The binder covered the exposed strands of a phage tail protein and the loops beside them. This surface offered backbone edges for hydrogen bonding, hydrophobic side chains for packing, and scattered charges.

Target sequence: MAESSNGVMTVIARKKLCEAHAGDRQLPKIKKIAWGDGGVNEAGTPKNTTGNEIGLYNELMKKDVEAYVYVSEDHTSCRYTATLEAGDLTGKEISEMGLFDDDGDLVAYRTFLRKGKDEDIPQIYDMDEVF

Starting binder, an 85-residue minibinder: GREEELRRLHREFQEVFLEFFRALRKVRGEPDRPLEWIGLESPDEIPESGYIGFPENSPYPQDPEVRRLKARLHEIIDEYRRVKQ

Here is the predicted structure of the unmutated complex.
Amino acid sequence: MAESSNGVMTVIARKKLCEAHAGDRQLPKIKKIAWGDGGVNEAGTPKNTTGNEIGLYNELMKKDVEAYVYVSEDHTSCRYTATLEAGDLTGKEISEMGLFDDDGDLVAYRTFLRKGKDEDIPQIYDMDEVF
Amino acid sequence: GREEELRRLHREFQEVFLEFFRALRKVRGEPDRPLEWIGLESPDEIPESGYIGFPENSPYPQDPEVRRLKARLHEIIDEYRRVKQ
Repeated sequence: MAESSNGVMTVIARKKLCEAHAGDRQLPKIKKIAWGDGGVNEAGTPKNTTGNEIGLYNELMKKDVEAYVYVSEDHTSCRYTATLEAGDLTGKEISEMGLFDDDGDLVAYRTFLRKGKDEDIPQIYDMDEVF
Repeated sequence: GREEELRRLHREFQEVFLEFFRALRKVRGEPDRPLEWIGLESPDEIPESGYIGFPENSPYPQDPEVRRLKARLHEIIDEYRRVKQ
């Protein structure tokens, strides 16, 4: 069965959660969303994710999160949004995204089937952090 | 019935949410343009929580139109939850 996307919470994010629950730190806030075009293999399918990722395979752009919303009433899932503007990444085929925290560390990473970016239309992207 | 009402609220949410993002773009000084929503997981799912937040130091919370649209989104979410029950 062909996969259309793969997502993971990174090992460094899990480490920070563990340390915070033990009382040895506070969690940094999610700050930025990044996009890249290195998320597919030569066959065009999304690369598997391991959790050991520290960055995108080929980061093209990184922007501040614009807004967030809790997806579920129990606040165990949070959706972050940012926008690729009309001139951004024109002609690129986006296949990976990541959430980065205030420390600059990758917290959540996802690969997916290519999404083309047209010059004329800004695209709103969202990415969930799920606990 | 209930299903039709939920679908109507879902469409209204999407329309207002796009207007909300248009208002954010206006605060940033971006030209008004049609927007495309690229959802990776659940593009049509309405959030169950009534809380929409902004990262620290964002320029958006004080804009009157952003505040109005955020309030309208909360109303739609609340009504959706009420009908869904």

All structures and verdicts on binding here came from prediction, and none was measured.

Initially, the binder's first helix lay against target A67, T81 and I124, and its short strand paired with target P122 and I124. A long binder loop followed target residues 65 to 75.

The first variant combined W37Q and G53E. In the binder's strand, W37 had packed on target I124 and hydrogen-bonded to D126, while loop residue G53 had bonded to the backbone of target Y68. Predicted affinity increased, and this became the parent sequence. E53 kept the backbone bond and added packing on Y68. Q37 made little contact, but the binder shifted, pairing its G39 with target P122. Either replacement could have been responsible.

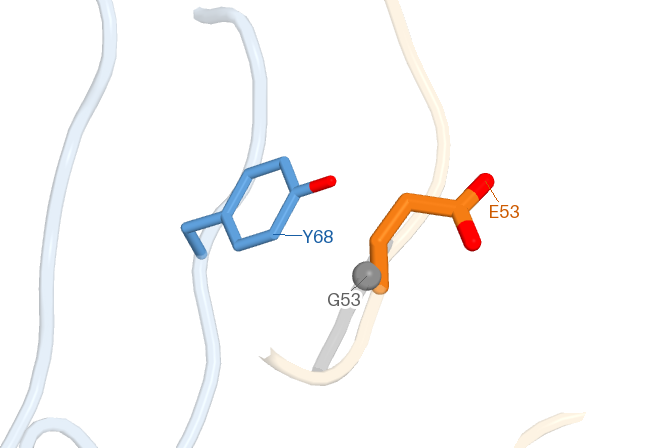
G53E beside target Y68, with the old side chain in gray, the new one in orange and target residues in blue. In every panel, a dashed line is a polar contact in that particular model; the discussion ignores those that don't recur across predictions.

Next came three loop replacements, E30Y, S49Y and F54M. E30 had rested against the like-charged target E85, S49 had contacted target V71, S72 and E73, and F54 had grazed the surface around A67. The variant scored far below the parent. Y30 still packed on E85 and M54 remained peripheral, while Y49 lost V71 and gained a backbone bond to H75. The tyrosine may have been too bulky there.

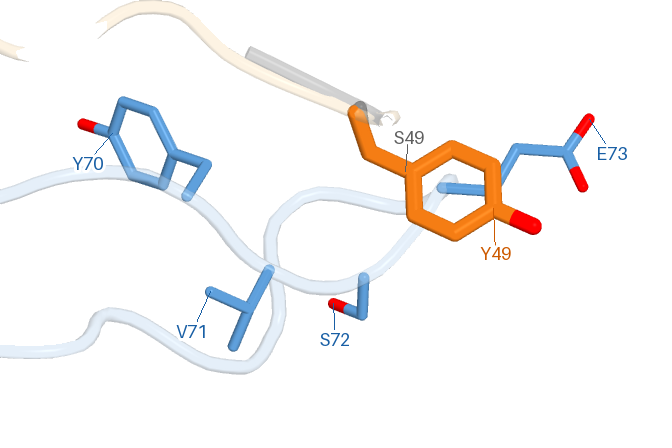
S49Y with target Y70, V71, S72 and E73.

I38L and E53S altered the strand residue packed on target I124 and the loop residue on Y68. The modelled interface deteriorated. S53 preserved both Y68 contacts, but L38 moved onto Q123 and Y125, and binder E41 lost its salt bridge to target K115. The rearranged strand pairing may have contributed.

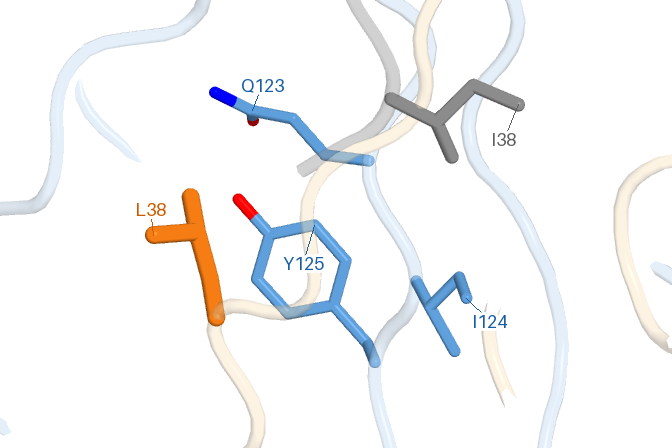
I38L with target Q123, I124 and Y125, the old binder laid onto the new pose.

E30G, P55D and Y60K replaced loop residues lying against target E85, against V65 and Y68, and against E66, respectively. This variant was far inferior by the score. It could not be placed reliably on the target, so no contacts were available to explain the result.

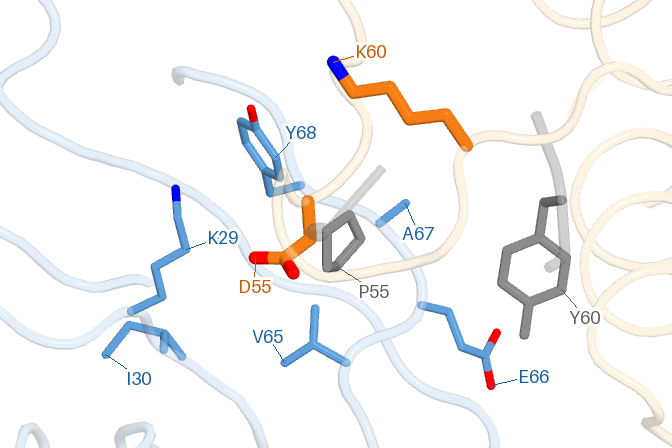
P55D and Y60K near target K29, V65, E66 and Y68.

Q37V was paired with E53M. Q37 had only brushed target I121 and P122, whereas E53 lay on Y68. Predicted affinity decreased. M53 retained the Y68 contacts and V37 reached I124, but the binder shifted and its G39 lost the bond to P122. The new hydrophobic contact apparently did not compensate for the other changes.

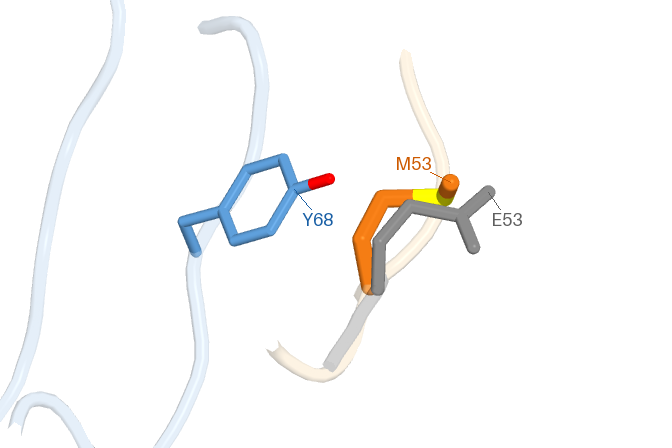
E53M beside target Y68.

L24I, Q37R and E45D involved residues with little hold on the target: helical L24 skimmed E66, Q37 skimmed I121 and P122, and E45 had no persistent partner. The score was essentially unchanged, and the parent was retained. R37 packed on I124 and formed a salt bridge with D126, but also approached the positive target R79, so attraction and repulsion may have offset each other.

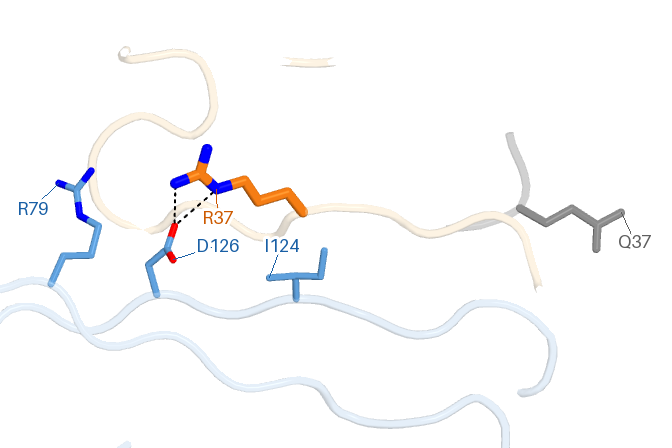
Q37R with target R79, I124 and D126, the old binder laid onto the new pose.

Another variant carried E30N, G39I and L40Q. E30 had adjoined target E85, G39 had made backbone bonds with P122 and I124, and L40 had packed on I124. The modelled interface deteriorated sharply. N30 hydrogen-bonded to E85 and I39 kept the pairing while touching I121, but Q40 made only glancing contact. Losing the leucine's hydrophobic packing was one plausible cost.

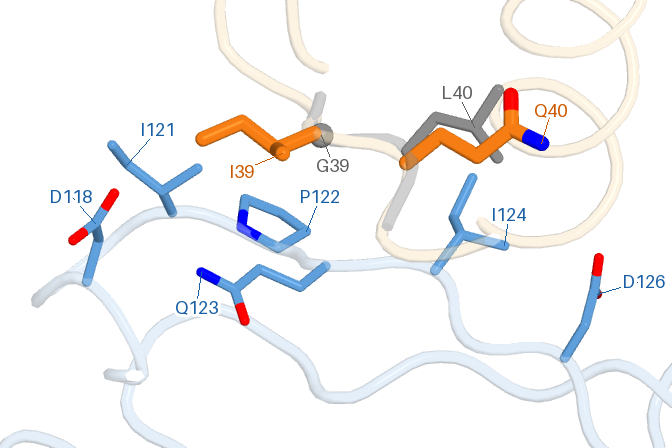
G39I and L40Q near target I121, P122, Q123, I124 and D126.

R28S, E30Y and Q37L changed the helical arginine that bridged target E66 and E85, the glutamate beside E85, and the lightly engaged strand glutamine. Predicted affinity fell steeply. Y30 stayed on E85 and L37 reached I124 in a shifted pose, but S28 had no lasting contact. A short, neutral serine could not span two carboxylates, which probably mattered.

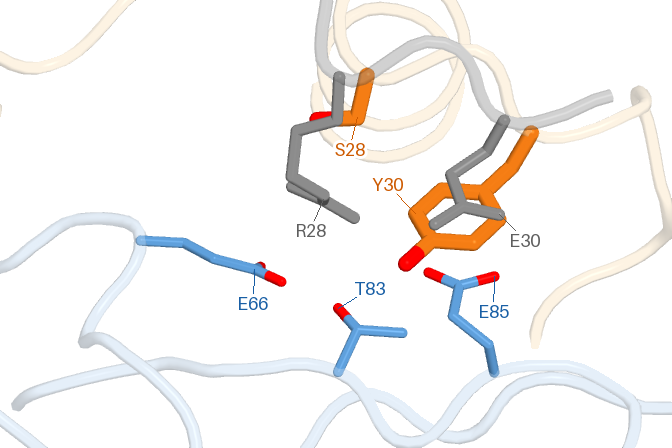
R28S and E30Y with target E66, T83 and E85.

In I38F, G39L and E53N, the original residues had packed on target I124, paired with P122 and I124, and lain on Y68. The combination was inferior by the score. L39 and N53 maintained their backbone bonds, while F38 packed on P122 instead of I124, perhaps because the ring fitted the isoleucine's site poorly.

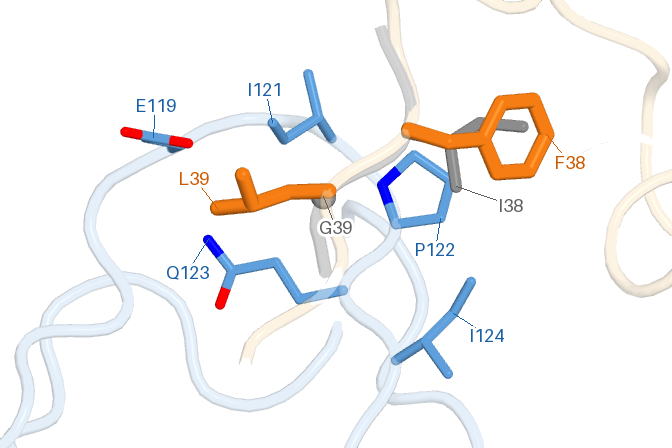
G39L and I38F near target I121, P122, Q123 and I124.

L40I and Y51L exchanged a loop leucine on target I124 and a tyrosine at the margins of Y68 and V69. The pair was expected to reduce affinity. L51 remained marginal, but I40 moved to F112 as the binder shifted, and G39 lost both backbone bonds. Branching nearer the backbone may have disturbed this segment.

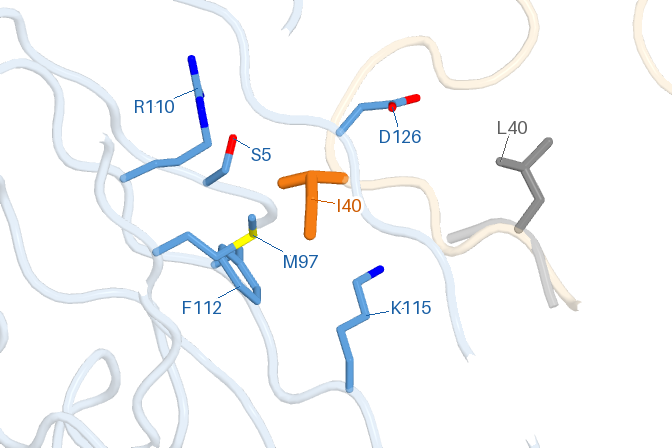
L40I near target R110, F112 and K115, the old binder laid onto the new pose.

R28F, Y51Q and F54I replaced the arginine between target E66 and E85 and two loop aromatics that made slight contact near Y68. The result scored far below the parent, with no dependable binding pose. Phenylalanine could not supply the salt bridges, although the aromatics might also have supported the binder's own loop.

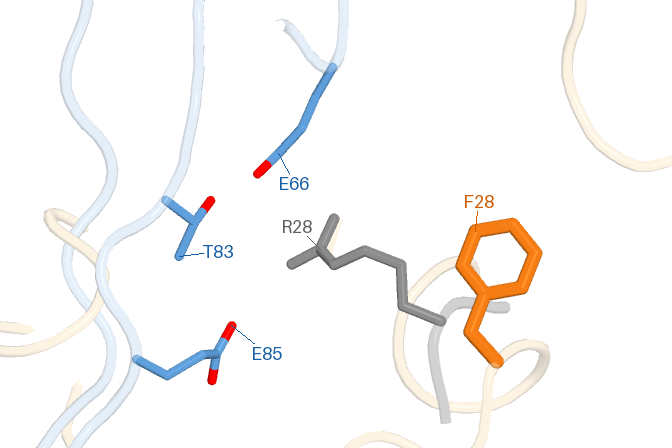
R28F with target E66, T83 and E85, the variant laid onto the earlier design's pose.

R33K and P43M both fell in loops. R33 had bonded to the backbone of target D120 and packed on P122, while P43 had grazed D126. Predicted affinity declined. K33 packed on A86 and P122 without the D120 bond, M43 packed on D126, and G39 lost its pairing. Lysine may have been a poor substitute for arginine's broader hydrogen-bonding group.

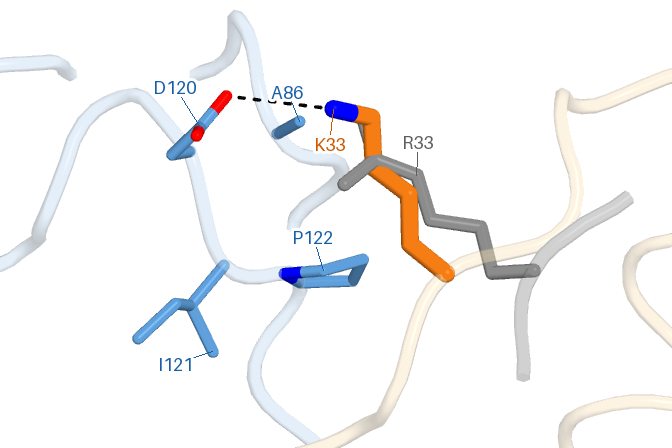
R33K with target A86, D120, I121 and P122.

G39D, P55K and E56D addressed the glycine paired with target P122 and I124, the proline on V65 and Y68, and the glutamate bridged to K29. The modelled interface deteriorated greatly. D39 kept the pairing and D56 the salt bridge, while K55 bonded to the backbone of target I30 but left Y68. Loss of proline's rigidity may have loosened the loop.

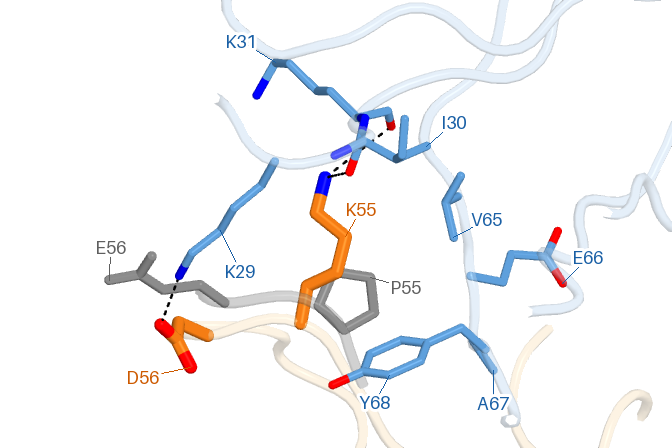
P55K and E56D near target K29, I30, V65 and Y68.

Q37I, L40Q and S49V changed the residues near target I121, on I124, and against V71 to E73. This variant scored below the parent. The binder shifted, I37 reached I124, Q40 left it, and V49 packed on V69 and V71. The serine's hydrogen bond to the E73 backbone disappeared, a possible cost of using a nonpolar side chain.

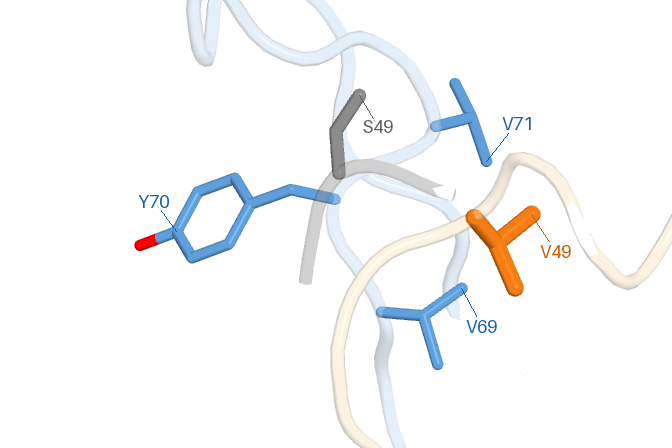
S49V with target V69, Y70 and V71, the old binder laid onto the new pose.

L24G, G39F and E53L replaced the helical leucine near target E66, the glycine paired with P122 and I124, and the glutamate on Y68. These replacements were expected to reduce affinity. G24 had no steady partner, but F39 added packing on I121 and Q123, and L53 on Y70. The contacts did not explain the decline; glycine may have destabilized the helix.

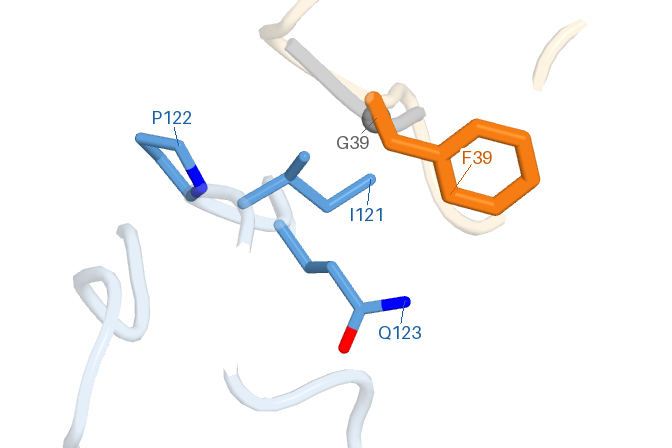
G39F with target I121, P122 and Q123.

E36Q, E48T and S49G changed two glutamates without stable contacts, in the strand and long loop, and the serine against target V71 to E73. Predicted affinity increased, and all three were carried forward. In the shifted pose, Q36 took over backbone pairing with P122 and I124 and also hydrogen-bonded to Q123. T48 paired with V71, G49 bonded to Y70 and H75, and helical F17 and L18 reached I124. Glycine's flexibility and reduced negative charge near an acidic surface may have helped, though no replacement was isolated.

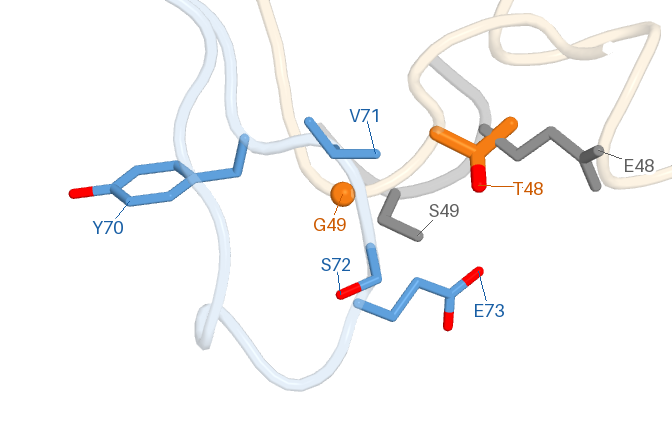
S49G and E48T with target Y70, V71, S72 and E73.

That variant was the best overall and scored far above the start, with a confidently modelled interface. It carried E36Q, W37Q, E48T, S49G and G53E.

Final binder: GREEELRRLHREFQEVFLEFFRALRKVRGEPDRPLQQIGLESPDEIPTGGYIEFPENSPYPQDPEVRRLKARLHEIIDEYRRVKQ

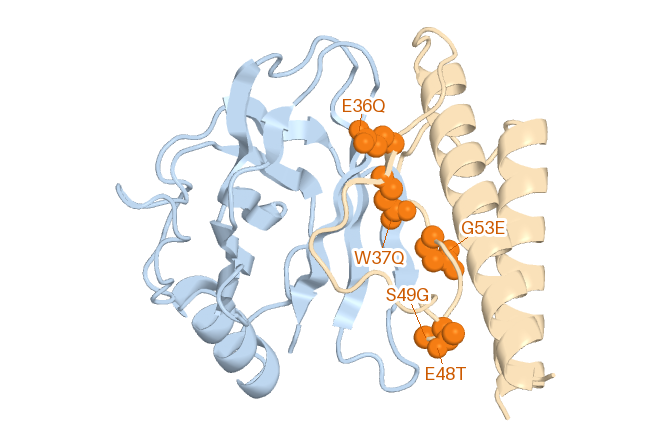
The final complex, with the target in pale blue, the binder in pale orange and side chains that differ from the start as orange spheres.

For this target, the predictions favored backbone pairing at two sites: binder residues 36 and 38 against target P122 and I124, and residues 48, 49 and 53 against target V71, Y70 and Y68. Glutamines at 36 and 37 added hydrogen bonds to target Q123 and D126, while threonine, glycine and glutamate suited 48, 49 and 53. Hydrophobic binder residues F17, L18 and F21 covered target I124, and I38 and L40 lay on Y125 and F112. Binder R25 and R28 met the acidic E85 and E66 patch, while binder E41, E56 and R81 formed salt bridges with target R110, K29 and E73.

The predictions argued against removing binder R28, E30 or P55, adding a side chain at 39, or placing hydrophobic residues at 37 or 49. Those changes always came with others, so each warning remained an inference. Extra packing often accompanied lower predicted affinity, and a new contact had to be judged by what happened across the rest of the interface.